# A nanobody interface on N(6)-L-threonylcarbamoyladenine synthase

The target is an N(6)-L-threonylcarbamoyladenine synthase from Alphaproteobacteria, possibly a single domain of the full protein. Its site combines a helical stretch, carrying F74, T75, R78, V81, A82 and R85, with loop residues that include S73, R129, R225, P226 and Y228. The surface thus offers aromatic rings and small hydrophobic side chains among positively charged arginines.

Target sequence: MPPLILALDTAFARCTAAVFDPSGEGRLLAAAEPDIGTGHAERLTSVIDEVFTEAGATYGDLSRIVVTIGPGSFTGIRVGVAAARGLALALDIPAIGISTLEAIAKGALASKDTGANASPILAVIDARRGEIYASLFSAGGRLIAGSAALQPSRLEAFLAGPAEALHAAGGEAGGPLLRLVGSGAAIAQAHLPGIETIIAGETDRIDPEILARLGARAPAGEPPRPLYLRSADAKPSSAPSLRHAPMESIP

Starting nanobody sequence: QVQLQESGGGLVQPGGSLRLSCTASESDDSIQFMGWYRQISGKERELVARIDLEFGDTDYSDSVKGRFTITRDNTKNTVYLQMNSLKRGDTAVYYCNALLISDDDRREIWGQGTQVTVSS

Backbone model:
């Protein structure tokens, strides 16, 4: 039997598992992606069991496990990563982490609408609390900039660094047409009035077949780690001010 | 409320070693990371080492990689920083830090600080 791939995504409201056969052109054998909101830890095992049953496969048929690592829901990401690392250890196979921003962008590239449009893609996730997560990809799917957590007002500056790459990818019409995908697409559009943009999708749905294909091609390495863009950008508070503290005890 | 109890530190010669420890006053499953930051006199506080209490993954600043090692005990409420090959530039106040993170909130808890002095 050809070695199979289990793909998992718990970064958002969906609890997703898929069994994929990477041989030949590749074929999705089974997938389930119930939209559960929360409760991924309780639901993930049953979703995996459902897709194995549908695929007629067992854990022993796996050659790798693929999981989204974020950015996304902090608790959701950790459920998926813990499951992928635990299964990979138990089965003695690699686990592969894939960025949610990359998976969303590659889903847009795979859509039939992208076959007629050779423009870059900005994947944008609504990070809530006035921020977005963003990554910029060329029309060919190569990462140009990011992943980054930023305020939407900073988005023009974020794109200014790769502006030459955007113009080259956008062709000769006098500026790049930029495709926007993900839950933050409308937010991004509102903050890019000087760039011609098209919203190609407004959800954070991770296509299970796209995820499996990305993981099939990725090099195996260290176990996947959650990608915490906001925690990397957060600076710890200074120690309590010793010069101006009004009291010795802090309630 | 979780409080952090620090121990270790002190005076050591260059090339020497010290071990810091930090214990959360109670087990709290919402603590996701623990680690140390340091404040060198006249500079901003900087990350030294951090460990993910669930996965065991570690992060180090470049200046301490290969010399410092952060570990956790089996209960996940105590972390240790083994500091080897200490240099004069490692002299600082070291602060234990705990991060409690959820989708709705992010909270930091700080220790009182532990002086480490590296001098001949």
């Amino acid at each position: 039997m050809p070695p199979l791939i289990l793909a998992l995504d718990t970064a958002f409201a969906r609890c997703t598992a898929a069994v994929f056969d990477p041989s030949g052109e590749g074929r999705l054998l089974a997938a389930a992606e119930p939209d559960i909101g929360t409760g991924h830890a309780e639901r993930l095992t049953s979703v995996i069991d459902e897709v194995f049953t549908e695929a007629g496969a067992t854990y022993g048929d796996l050659s790798r496990i693929v999981v989204t690592i974020g950015p996304g829901s902090f608790t959701g990401i950790r459920v998926g990563v813990a499951a992928a690392r635990g299964l990979a250890l138990a089965l003695d196979i690699p686990a592969i982490g894939i960025s949610t921003l990359e998976a969303i962008a590659k889903g847009a590239l795979a859509s039939k609408d992208t076959g007629a449009n050779a423009s870059p893609i900005l994947a944008v996730i609504d990070a809530r609390r006035g921020e977005i997560y963003a990554s910029l990809f060329s029309a060919g799917g190569r990462l140009i900039a990011g992943s980054a957590a930023l305020q939407p007002s900073r988005l023009e500056a974020f794109l200014a660094g790769p502006a030459e790459a955007l113009h080259a990818a956008g062709g000769e019409a006098g500026g790049p047409l930029l495709r926007l995908v993900g839950s933050g697409a409308a937010i991004a559009q509102a903050h890019l009035p000087g760039i011609e943009t098209i919203i190609a999708g407004e959800t954070d749905r991770i296509d299970p077949e796209i995820l499996a294909r990305l993981g099939a091609r990725a090099p195996a390495g260290e176990p996947p780690r959650p990608l915490y863009l906001r925690s990397a950008d957060a600076k710890p508070s200074s120690a309590p001010s010793l010069r101006h503290a009004p009291m010795e005890s802090i309630p | 409320q979780v409080q952090l109890q620090e121990s270790g530190g002190g005076l050591v010669q260059p090339g020497g070693s010290l071990r810091l420890s930090c214990t959360a006053s109670e087990s709290d499953d919402s603590i996701q990371f623990m680690g140390w930051y340091r404040q060198i006199s006249g500079k901003e506080r900087e990350l030294v080492a951090r460990i993910d209490l669930e996965f065991g993954d570690t992060d180090y600043s470049d200046s301490v990689k290969g010399r410092f090692t952060i570990t956790r005990d089996n209960t996940k409420n105590t972390v240790y920083l083994q500091m080897n090959s200490l240099k004069r530039g490692d002299t600082a106040v070291y602060y234990c830090n705990a991060l409690l993170i959820s989708d709705d909130d992010r909270r930091e808890i700080w220790g009182q600080g532990t002086q480490v002095t590296v001098s001949s």

Residues are numbered sequentially along each chain, without an antibody numbering scheme. All structures and outcomes described here are computational predictions, and none has been measured.

In the starting binder, Q32 and F33 of CDR1 lie against target F74. In CDR2, F55 covers the helical surface from R78 to R85, while D52, E54, D57 and D59 pair with target arginines. CDR3 places I101 against F74, D103 beside S73 and T75, and the backbone of D104 against R129. Each mutant is made from the running best and compared with it.

## The arginines facing CDR2

The first mutant is E54Y. Binder E54 rests against target R78 and forms a salt bridge with it. The mutant is a better predicted binder and becomes the running best. Y54 still lies along R78, although the salt bridges to that arginine from positions 54 and 52 are both gone. The binder shifts, bringing its Q32 and I101 against target Y228, with Q32 also hydrogen bonding to it. An aromatic ring suits the flat guanidinium group and aliphatic stem of an arginine, and this fit, together with the new Y228 contacts, probably outweighs the lost charge pairing.

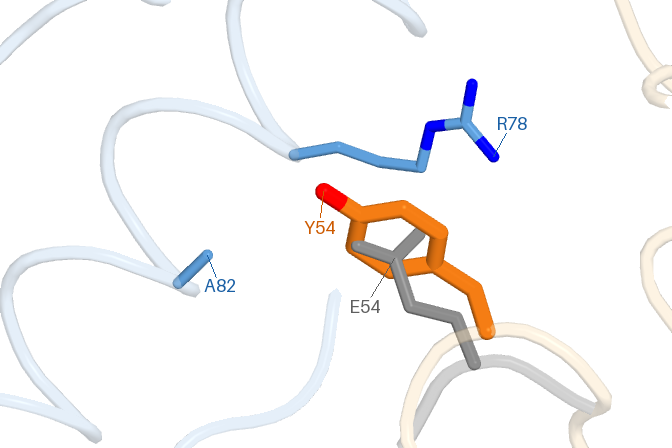
E54Y is shown with target R78 and A82, with the old side chain in gray, the new one in orange and target residues in blue. Dashes in these pictures mark polar contacts in a single prediction; the text follows the consensus of the predictions, so the two can differ.

D59Y makes a similar exchange where binder D59 forms a salt bridge with target R225. It ranks worse. In an altered pose, Y59 lies against R225 and hydrogen bonds to it, but these neutral contacts apparently cannot replace the attraction of a carboxylate.

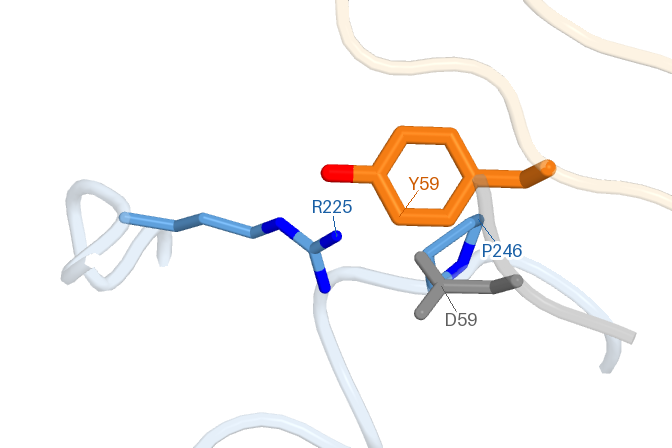
D59Y is shown with target R225 and P246.

D57E+I101K changes two loops. Binder D57 bridges target R85 and R225, and I101 sits against F74 and Y228. The mutant scores far below the running best, and no reliable pose emerges. A longer acid may fit poorly between the arginines, and lysine brings a positive charge to an aromatic patch on an already basic surface. Either substitution, or both, could be responsible.

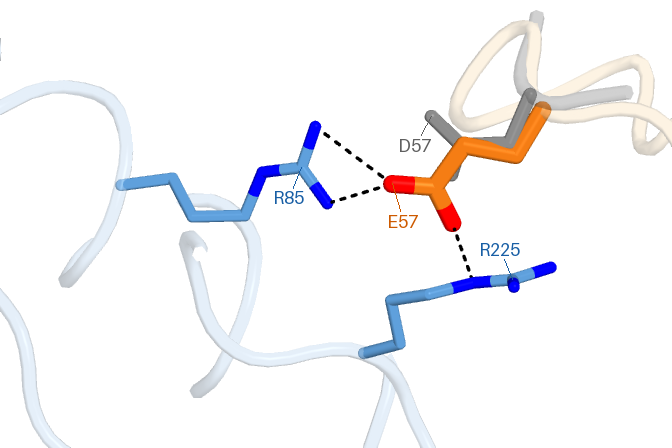
D57E is shown with target R85 and R225.

## The CDR1 and CDR2 sides of the site

Q32L removes an amide from CDR1. Binder Q32 touches target F74 and Y228 and hydrogen bonds to R78 and Y228. The substitution is computed to be unfavorable. L32 keeps only the contact with Y228, and the accompanying movement reaches CDR3: I101 leaves Y228, D103 loses a hydrogen bond to T75, and R106 loses its bond to the backbone of target L229. Leucine is similar in size to glutamine but has no polar group, which suggests that the amide helps seat the whole binder.

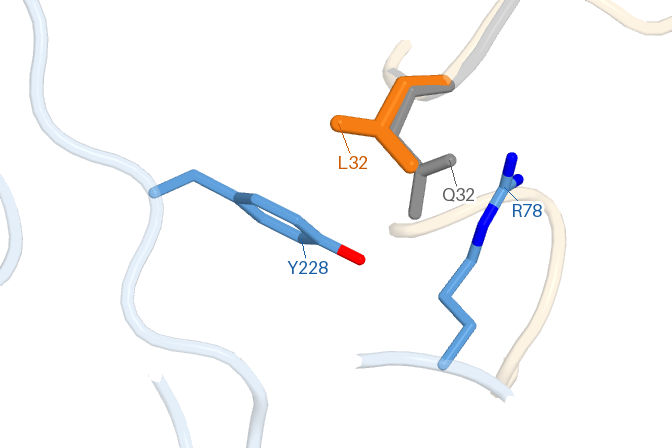
Q32L is shown with target R78 and Y228, with the old binder laid onto the new pose.

D59N replaces the binder aspartate that pairs with target R225 by its neutral counterpart. This mutant is a poorer predicted binder. The pose changes, and N59 finds no lasting partner on the target. Since asparagine preserves the shape of aspartate, the missing charge is the likely cause.

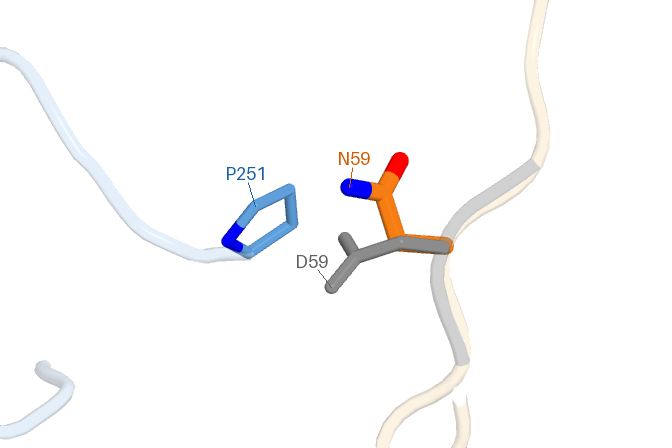
D59N is shown with target P251, with the old binder laid onto the new pose.

## The polar contacts of CDR3 and the CDR2 surface

D103S+R106G shortens two CDR3 side chains. Binder D103 hydrogen bonds to target S73 and T75 and to the backbone of F74 and T75, while R106 bonds to the backbone of L229. The combination is expected to hurt. S103 only grazes F74 and T75, and G106 scarcely reaches A232. As the binder moves, its D105 gains a salt bridge with R129 and its W110 meets P240, but its R50 approaches the like charge of R225. The lost hydrogen bonds plausibly explain the result, though the cost cannot be divided between the substitutions.

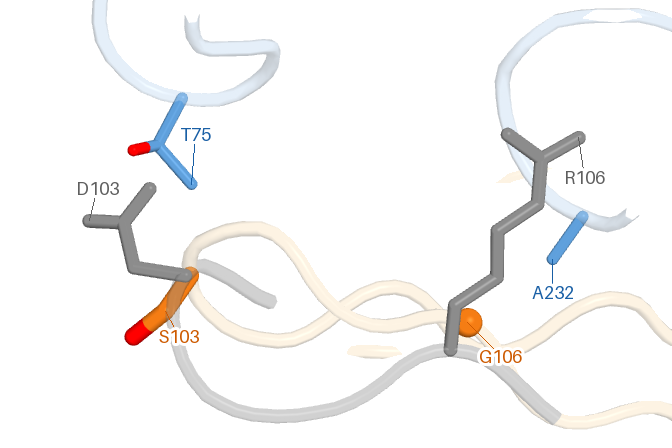
D103S+R106G is shown with target T75 and A232, with the old binder laid onto the new pose.

In F55Y+R106S, a hydroxyl is added to the binder ring that covers target R78, V81, A82, R85 and P226, and the arginine bonded to L229 is replaced by serine. The mutant ranks worse. Y55 retains most of the ring's contacts and hydrogen bonds to the backbone of R78, whereas S106 makes only a glancing contact with A232. The shifted pose again puts binder R50 near R225. A hydroxyl may suit this largely nonpolar patch poorly, but the loss of R106 could equally account for the outcome.

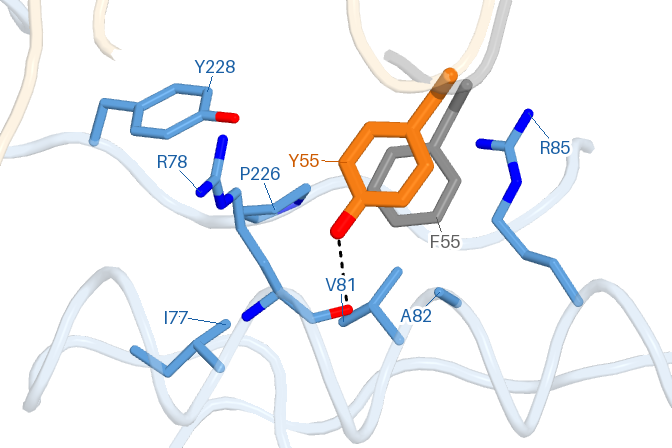
F55Y is shown with target I77, R78, V81, A82, R85, P226 and Y228.

D59P+R106Q alters both the binder acid paired with target R225 and the arginine bonded to L229. It scores below the running best. P59 holds no consistent contact, Q106 merely brushes R230, and binder Q32 slips off the ring of Y228. Losing the R225 salt bridge is a plausible cause on its own, so this mutant says little about glutamine at 106.

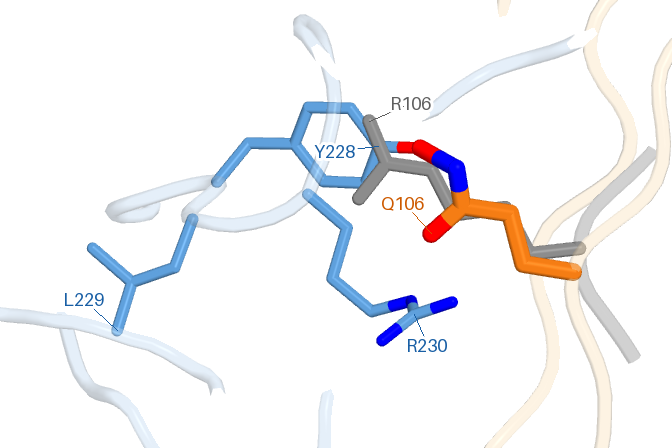
R106Q is shown with target Y228, L229 and R230.

D59G removes altogether the binder side chain that pairs with target R225. This is computed to be unfavorable. The binder repositions, leaving G59 in faint contact with I250. Tyrosine, asparagine and glycine differ widely in size, yet each ranks below aspartate, pointing to negative charge as the useful property here.

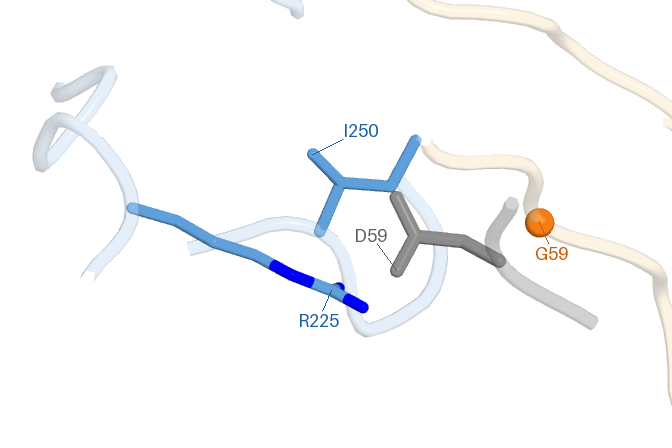
D59G is shown with target R225 and I250.

Y54R+D104S replaces the binder tyrosine lying along target R78 and an aspartate that only lightly touches R129. The result is a much poorer predicted binder, for which no dependable pose is obtained. Arginine at 54 would face another arginine, and serine at 104 removes an acid near a basic residue. Both make the binder more positive, so electrostatic mismatch is a reasonable inference, although neither substitution is tested alone.

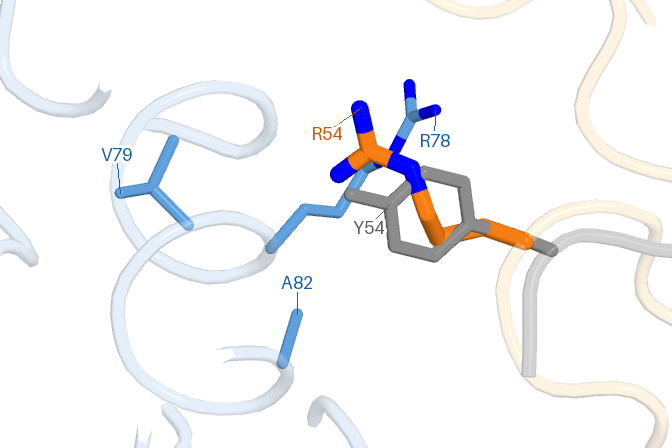
Y54R is shown with target R78, V79 and A82.

## Around target F74

D103E lengthens the binder acid that hydrogen bonds to target S73, F74 and T75. The mutant ranks about level with the running best, which is retained. With an adjustment of the pose, E103 preserves those bonds and also rests against S73 and F74. Backbone NH groups and hydroxyls at the start of a helix are good partners for a carboxylate, and this site seems to accept one on either length of side chain.

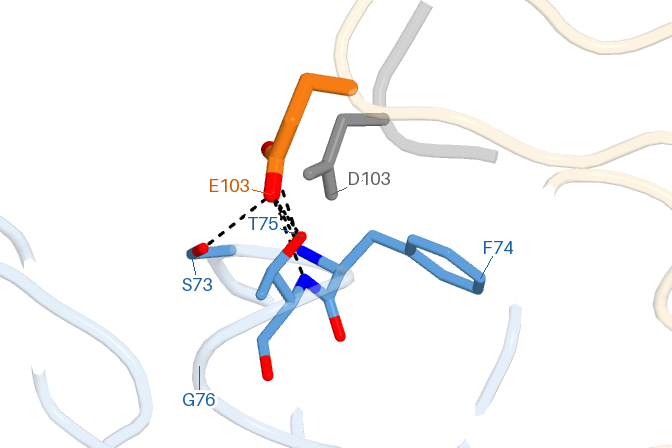
D103E is shown with target S73, F74, T75 and G76.

Q32F puts an aromatic ring in place of the binder glutamine that contacts target F74, R78 and Y228. It ranks far worse. F32 lies against F74 and R78, but makes no hydrogen bonds and no longer reaches Y228. As with leucine, the binder moves, I101 leaves Y228, and R106 loses its bond to L229. Both nonpolar replacements therefore seem to unseat CDR3, and the ring's greater bulk may explain its larger penalty.

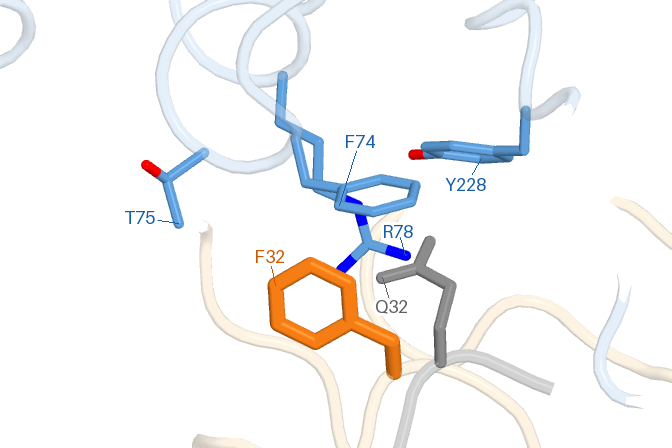
Q32F is shown with target F74, T75, R78 and Y228.

I101M+E108D makes two conservative changes in CDR3, where binder I101 touches target F74 and Y228 and E108 forms a salt bridge with R230. The mutant scores above the running best and takes its place. M101 contacts the same rings, and D108 keeps the salt bridge while also meeting P236. The pose shifts, and binder D103 gives up a hydrogen bond to T75. Flexible methionine may fit the rings more closely, or the shorter acid may draw CDR3 toward P236; their contributions cannot be separated.

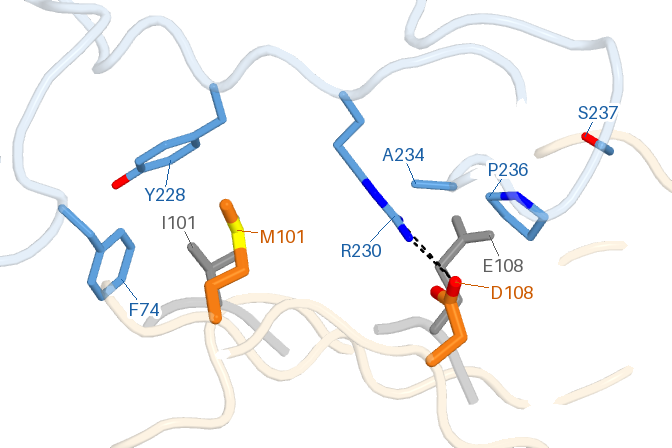
I101M+E108D is shown with target F74, Y228, R230, A234, P236 and S237.

M101F, made on this new background, replaces the binder methionine lying against target F74 and Y228. The substitution is expected to hurt. F101 touches the same residues in a shifted pose, so the contacts alone do not explain the decline. A rigid ring may simply be harder to accommodate there.

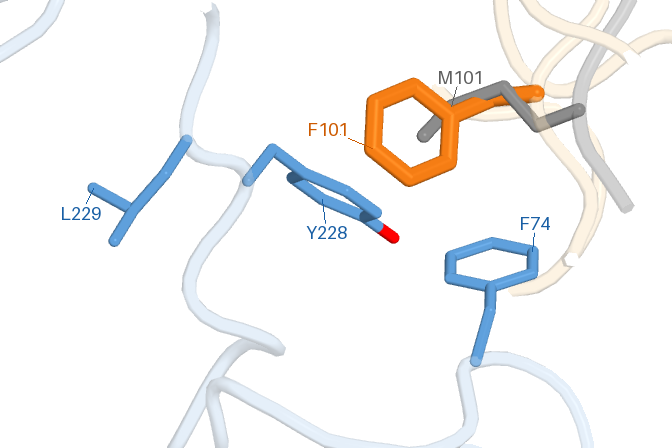
M101F is shown with target F74, Y228 and L229.

## The interface as a whole

The best design overall is E54Y+I101M+E108D. It is a far better predicted binder than the starting nanobody, and its interface is modelled with confidence.

Final nanobody sequence: QVQLQESGGGLVQPGGSLRLSCTASESDDSIQFMGWYRQISGKERELVARIDLYFGDTDYSDSVKGRFTITRDNTKNTVYLQMNSLKRGDTAVYYCNALLMSDDDRRDIWGQGTQVTVSS

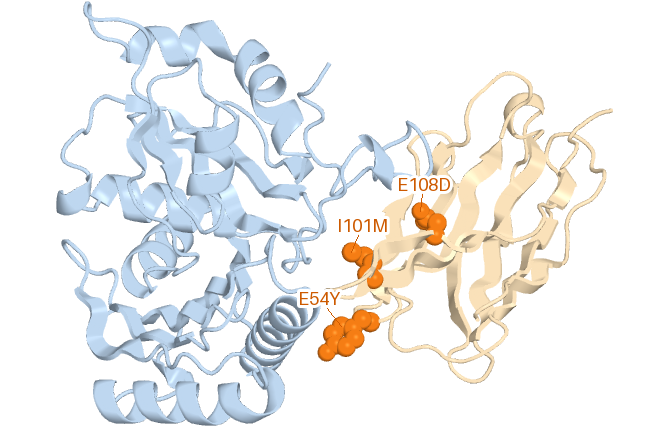
The final complex is shown with the target in pale blue, the binder in pale orange and side chains that differ from the start as orange spheres.

Against the target's aromatic pair, F74 and Y228, the predictions favor a hydrogen-bonding glutamine at binder position 32 and a flexible hydrophobic residue at 101, where methionine ranks above phenylalanine. Along the helix, they favor tyrosine at 54 beside R78, with F55 retained over V81, A82 and P226.

Acids carry much of the remaining modelled interface. Binder D59 pairs with target R225 and is the best-supported charge requirement. D57 bridges R85 and R225, D104 pairs with R128, and D108 pairs with R230, though these positions are varied only in combination. Position 103 accepts aspartate or glutamate beside S73 and F74. Binder R106 bonds to Y133 and the L229 backbone and appears worth keeping despite its closeness to R129, although it too is never changed alone.

The predictions argue against neutralizing position 59, making position 32 nonpolar or placing a rigid ring at 101. More tentatively, they disfavor adding positive charge at 54 or 101, opposite this arginine-rich surface.